A binder for this site on a thioredoxin-dependent peroxiredoxin from Gemmatimonadota has to pair with charges of both signs while covering nonpolar proline, methionine and alanine side chains, mostly on loops. The binder here is a nanobody, and each chain is numbered sequentially rather than by an antibody scheme. All structures and effects on binding come from a computer model's assessment of the interface, and none is measured.

Target: MSEGLLQVGTEAPAWSAETSDGTRASLADFRGKQAVMLMFYPMDDTPGCTKQMCTARDEGTQYAAAGVARFGVNPGGVESHRGFADKYSLDFPLLVDDNSAIAAAYGVLREDGYTGRATYLIDRDGRIAYAAAGAHGADEVLEALHGG

Starting nanobody: QVQLVESGGGLVQPGGSLRLSCAASGFKFSEYEMNWVRQPPGKGLEWVSDIDEQSTYTTYADSVEGRFTIIRDNDKKMVYLQMTSLKTEDTAVYYCARGEVFLGDDGILEPLEYEGQGTQVTVSS

Each design is made from the template, the best sequence so far.

Q: Nanobody E33 forms a salt bridge with target R117, while T58 has no stable contact. What do E33D and T58K do?

A: Computed binding drops sharply, leaving no reliable pose. Either the shorter acid or the added positive charge could be responsible.

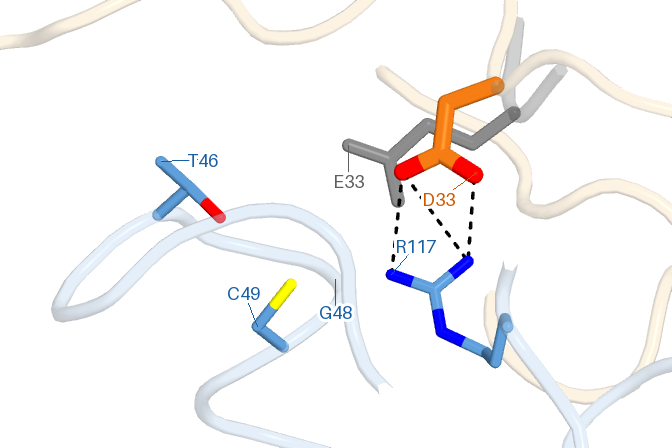
E33D is shown with the old side chain in gray, the new one in orange and target T46, G48, C49 and R117 in blue. The close-ups each come from a single predicted structure, whose polar contacts are dashed; the discussion ignores those that don't recur across predictions.

Q: Nanobody Q54 grazes target A133 and G134. How does Q54L fare alongside T58K?

A: It comes out far behind in the prediction and cannot be placed confidently. Both designs so far share T58K, making lysine a suspect, though it is never tested alone.

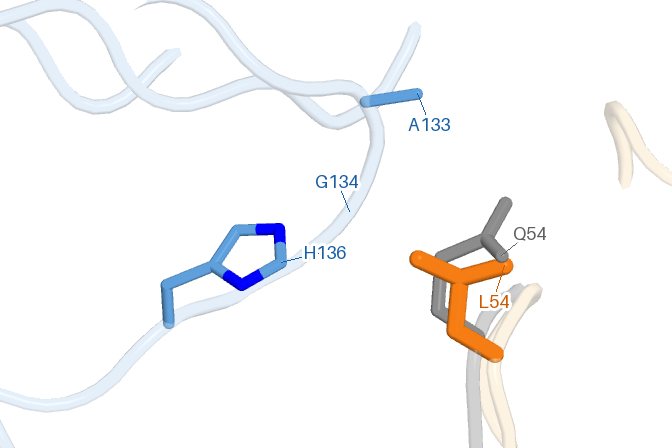
Q54L is shown near target A133, G134 and H136.

Q: Nanobody E31 hydrogen-bonds to the backbone of target M1 and touches R110, while nanobody Y32 rests against target R110 and D112. What follows from E31V and Y32A?

A: The modelled interface deteriorates badly, with no dependable pose. Valine's side chain cannot hydrogen-bond and alanine lacks the ring's broad surface, so both replacements may contribute.

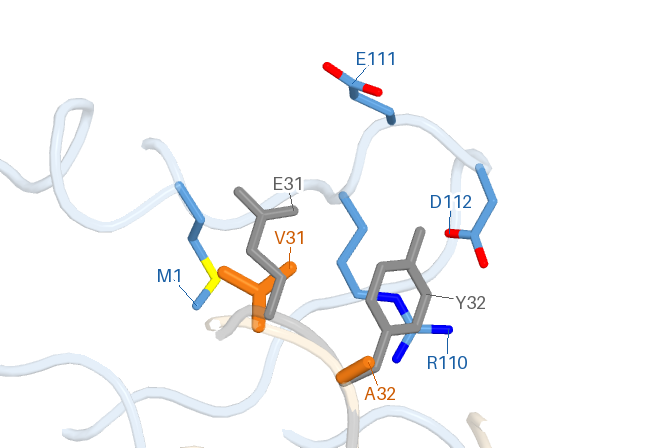
E31V and Y32A are laid onto the template's pose beside target M1, R110, E111 and D112.

Q: Nanobody V101 brushes target T46 and P47. What if V101Y accompanies E33D, at the bridge to target R117?

A: Computed binding goes down steeply. D33 keeps the bridge and Y101 meets target P47, but nanobody E100 switches its salt bridge from target R110 to R117. Despite new hydrogen bonds elsewhere, nanobody F102 and L103 lose target M43 and P47, respectively. The bulky tyrosine may rearrange its loop.

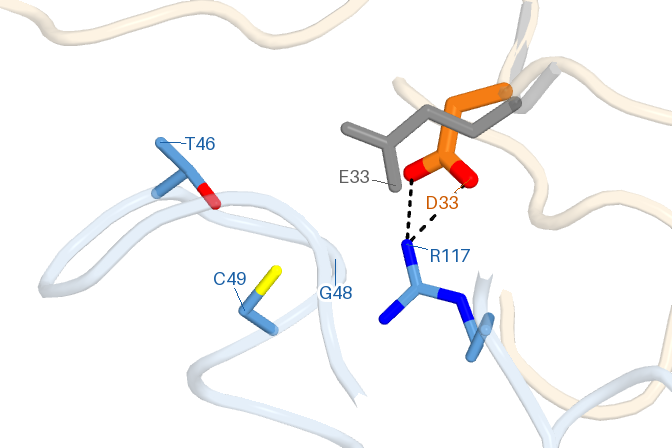
E33D appears with target T46, G48, C49 and R117.

Q: Nanobody E100 bridges to target R110 and lies against P42, M43 and T46. What happens with E100I and, at its lightly touching neighbor, V101F?

A: The design is predicted to bind far more weakly, and its placement is uncertain. Losing the acid and crowding the loop are both plausible causes.

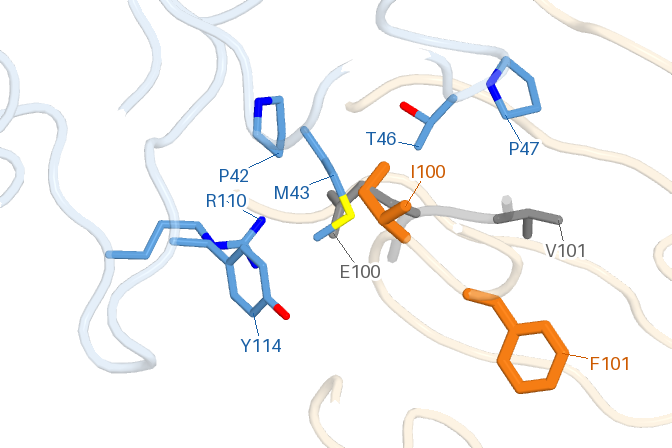
E100I and V101F are shown among target P42, M43, T46, P47 and R110.

Q: Nanobody Y32 contacts target R110 and D112, and nanobody E53 forms a salt bridge with target R117. How do Y32P and E53D fare?

A: They fall far behind in the prediction, without a trustworthy pose. Proline removes the aromatic ring and constrains the backbone, while aspartate may not reach the arginine.

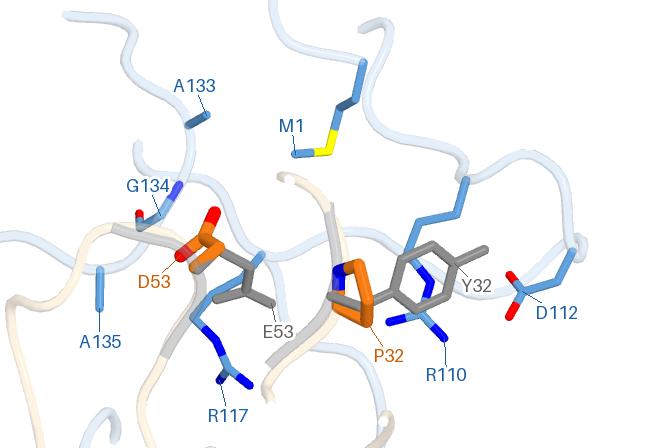
Y32P and E53D are overlaid on the template's pose near target R110, D112 and R117.

Q: Nanobody F102 covers target M43 and T46, while nanobody E110 has no lasting contact. What comes of F102G with E110Y?

A: Computed binding is about level, and the template stays. G102 only skims target T46, but Y110 now meets target M43, perhaps making up for the missing ring.

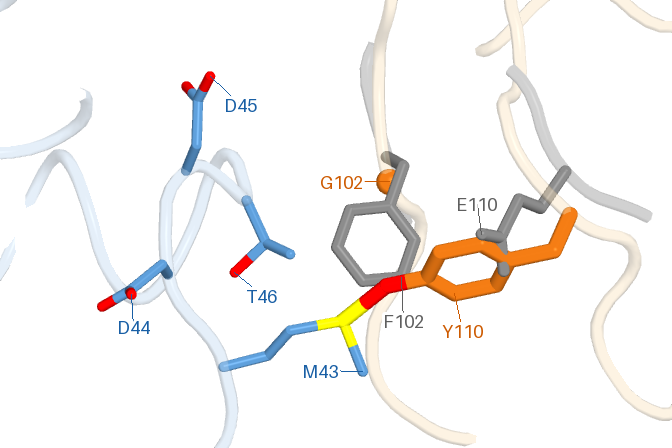
F102G and E110Y are drawn with target M43, D44, D45 and T46.

Q: Nanobody D50 just reaches target G48, and nanobody E100 pairs with target R110. What do D50L and E100V do?

A: The modelled interface deteriorates greatly, and no convincing pose emerges. Neither hydrophobic replacement can form a salt bridge, which probably matters at position 100.

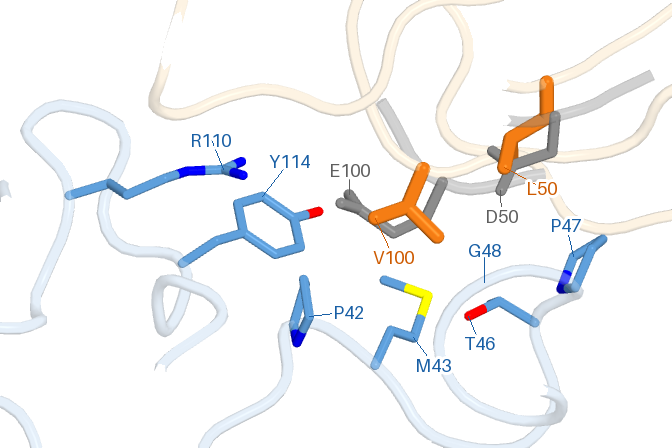
E100V and D50L appear near target P42, M43, T46, G48 and R110.

Q: Nanobody Y32 lies against target R110 and D112, and nanobody V101 grazes target T46 and P47. What about Y32V with V101H?

A: Predicted binding is much weaker, with no secure placement. Removing a ring at 32 and adding one at 101 both echo earlier losses, but their effects cannot be separated.

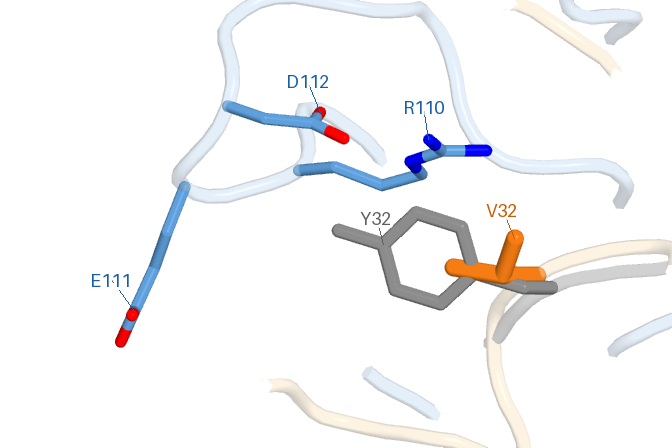
Y32V is shown beside target R110, E111 and D112.

Q: Nanobody D105 has no regular partner on the target. What if D105P accompanies F102G, which removes the ring touching target M43 and T46?

A: The prediction is essentially unchanged, so neither replacement is kept. G102 skims target T46, P105 makes no stable contact, and nanobody T56 stops packing against target A135. Even without Y110, the ring at 102 seems dispensable.

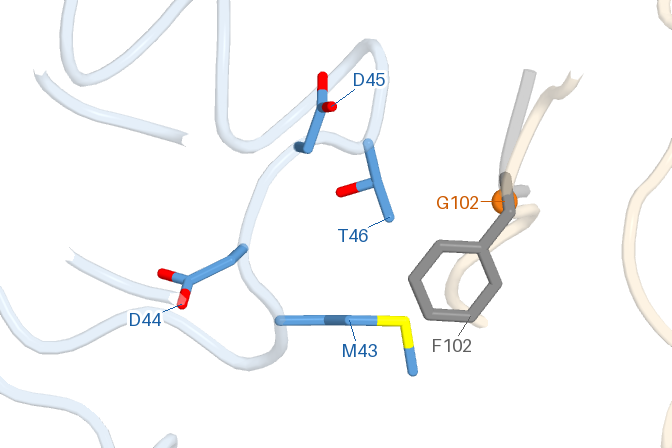
F102G appears with target M43, D44, D45 and T46.

Q: Nanobody Y57 spans target K51, Q52, T55 and A135, while nanobody E31 touches target M1 and R110. How do E31H and Y57T fare?

A: Computed binding falls heavily, leaving the pose unresolved. Threonine is probably too small to span helix and loop, and histidine may disturb the hydrogen bond to target M1.

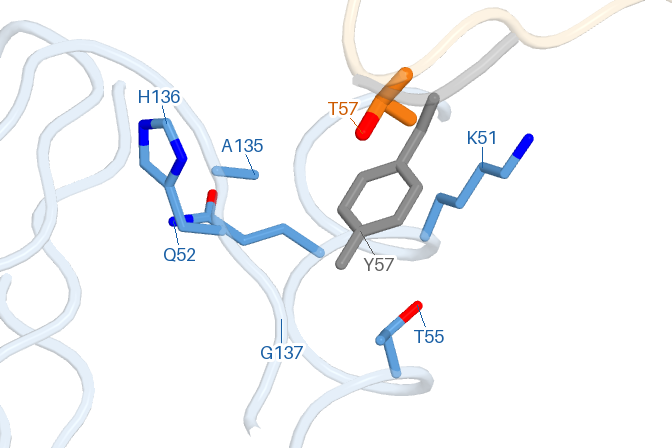
Y57T is shown with target K51, Q52, T55 and A135.

Q: What happens when Y57H changes that same helix contact and E53R changes a partner of target R117?

A: The design comes out far behind in the prediction, with no reliable arrangement. Arginine facing arginine is likely repulsive, and histidine offers less surface than tyrosine.

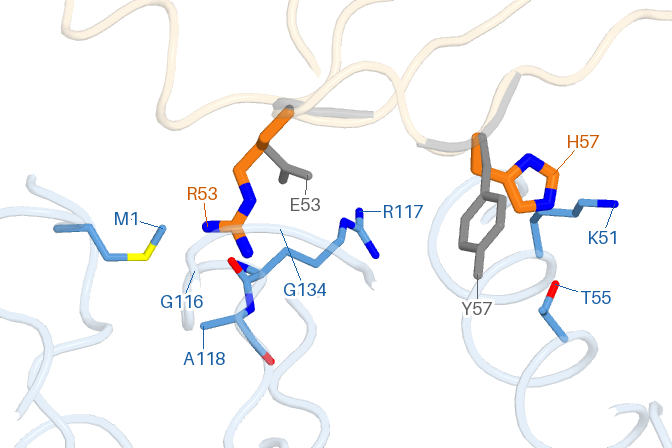
Y57H and E53R are laid onto the template's pose near target K51, T55 and R117.

Q: Nanobody S30 has no consistent contact, while F102 touches target M43 and T46. What do S30D and F102L do?

A: The modelled interface improves, and this becomes the template. L102 retains target T46, D30 finds no stable partner, and nanobody T56 loses its packing against target A135. These contacts do not explain the gain.

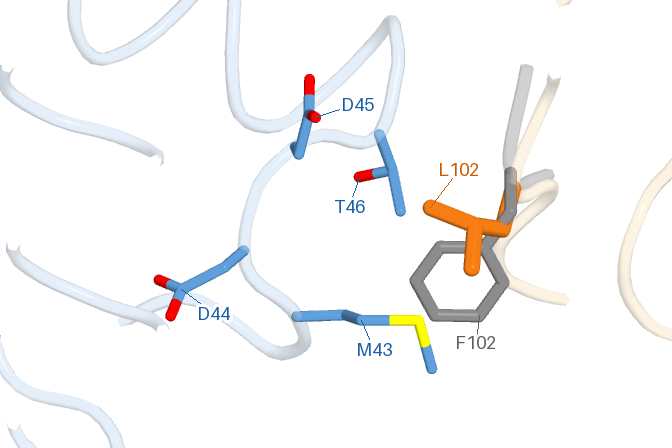
F102L is drawn beside target M43, D44, D45 and T46.

Q: In this template, nanobody E100 bridges to target R110 and touches P42 and M43, while nanobody E110 grazes target M43. What follows from E100H and E110Y?

A: Computed binding goes down sharply. H100 hydrogen-bonds to target R110, Y110 meets target M43 and hydrogen-bonds to Y114, and further hydrogen bonds appear elsewhere. A likely reading is that they cannot make up for the lost salt bridge.

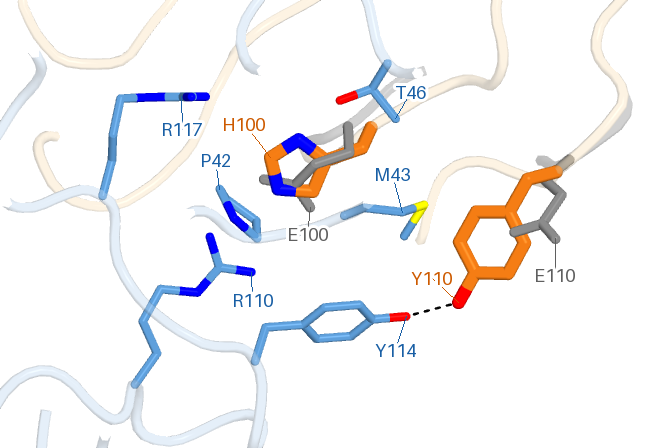
E100H and E110Y appear among target P42, M43, T46, R110 and Y114.

Q: Nanobody Q54 brushes target A133 and G134, and nanobody E113 has no stable contact. How does Q54L fare with E113D?

A: The design is predicted to bind more tightly, and both replacements enter the template. L54 settles against target G134, while D113 sits near the like charge of target D112. The added packing may outweigh that repulsion, though neither replacement is isolated.

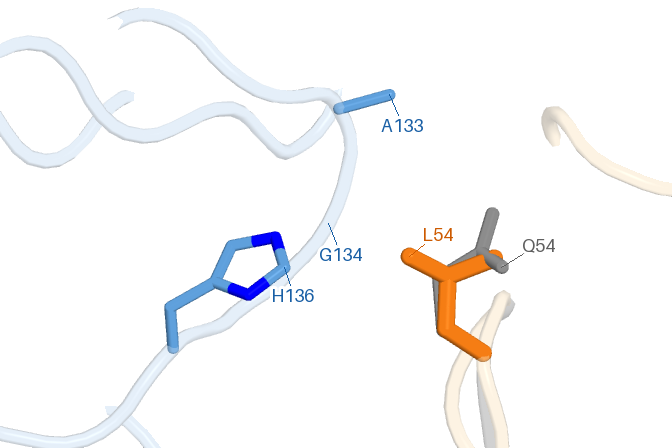
Q54L appears beside target A133, G134 and H136.

Q: Nanobody Y32 touches target R110 and D112, and nanobody E33 pairs with target R117. What comes of Y32F and E33D?

A: The pair comes out ahead in the prediction and is carried forward. F32 also reaches target E111, and D33 keeps the bridge. Nanobody K28 and E31 gain hydrogen bonds to target E111, although K28 loses its salt bridge there. Nanobody L54 loses its packing against target G134, and nanobody T56 its hydrogen bond to target A135. The binder may be settling closer to the target's charged loop.

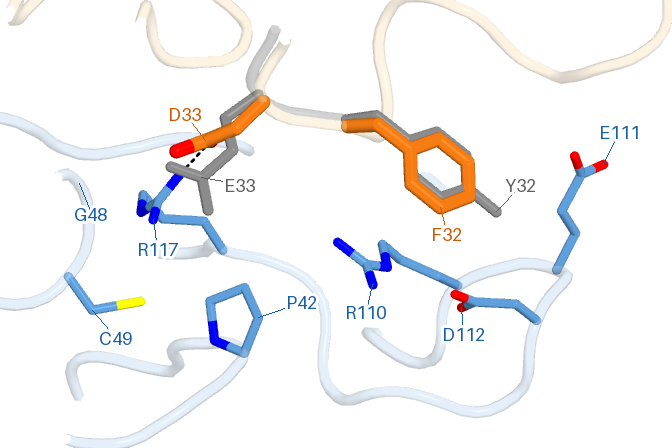
Y32F and E33D are shown with target R110, E111, D112 and R117.

Q: Nanobody D33 bridges to target R117, and nanobody L102 rests against target T46. What do D33E and L102G do?

A: Computed binding goes down, so the template stays. E33 keeps the bridge, G102 only grazes target T46, and nanobody T56 regains its hydrogen bond to target A135. Since glycine was tolerated at 102 earlier, the longer acid may contribute, but so may the loss of leucine.

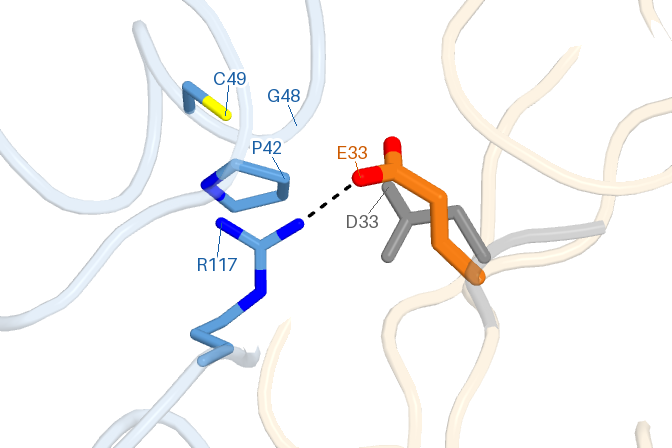
D33E is drawn with target P42, G48, C49 and R117.

The best design carries S30D, Y32F, E33D, Q54L, F102L and E113D. Its interface is confidently modelled, and it is predicted to bind far more tightly than the start.

Final nanobody: QVQLVESGGGLVQPGGSLRLSCAASGFKFDEFDMNWVRQPPGKGLEWVSDIDELSTYTTYADSVEGRFTIIRDNDKKMVYLQMTSLKTEDTAVYYCARGEVLLGDDGILEPLDYEGQGTQVTVSS

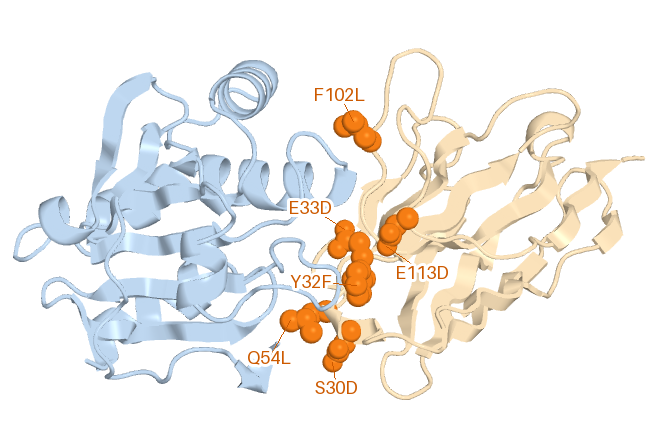
The final complex is shown with the target in pale blue, the nanobody in pale orange and the side chains that differ from the start as orange spheres.

The predictions favor acids facing the target's arginines: nanobody E100 for target R110, and nanobody D33 and E53 for target R117. They favor an aromatic ring at nanobody position 32 against the target's R110 to D112 loop, supported by nanobody K28, E31 and R98, and tyrosine at 57 across the target helix around K51. Nonpolar nanobody W47 and L103 cover target P47, and leucine suffices at 102 beside target T46.

Because every replacement comes paired, the cautions are inferences. The predictions disfavor removing the acid at nanobody position 100, shortening or reversing it at 53, replacing E31, losing the ring at 32, shrinking Y57, or placing a ring at 101 or lysine at 58.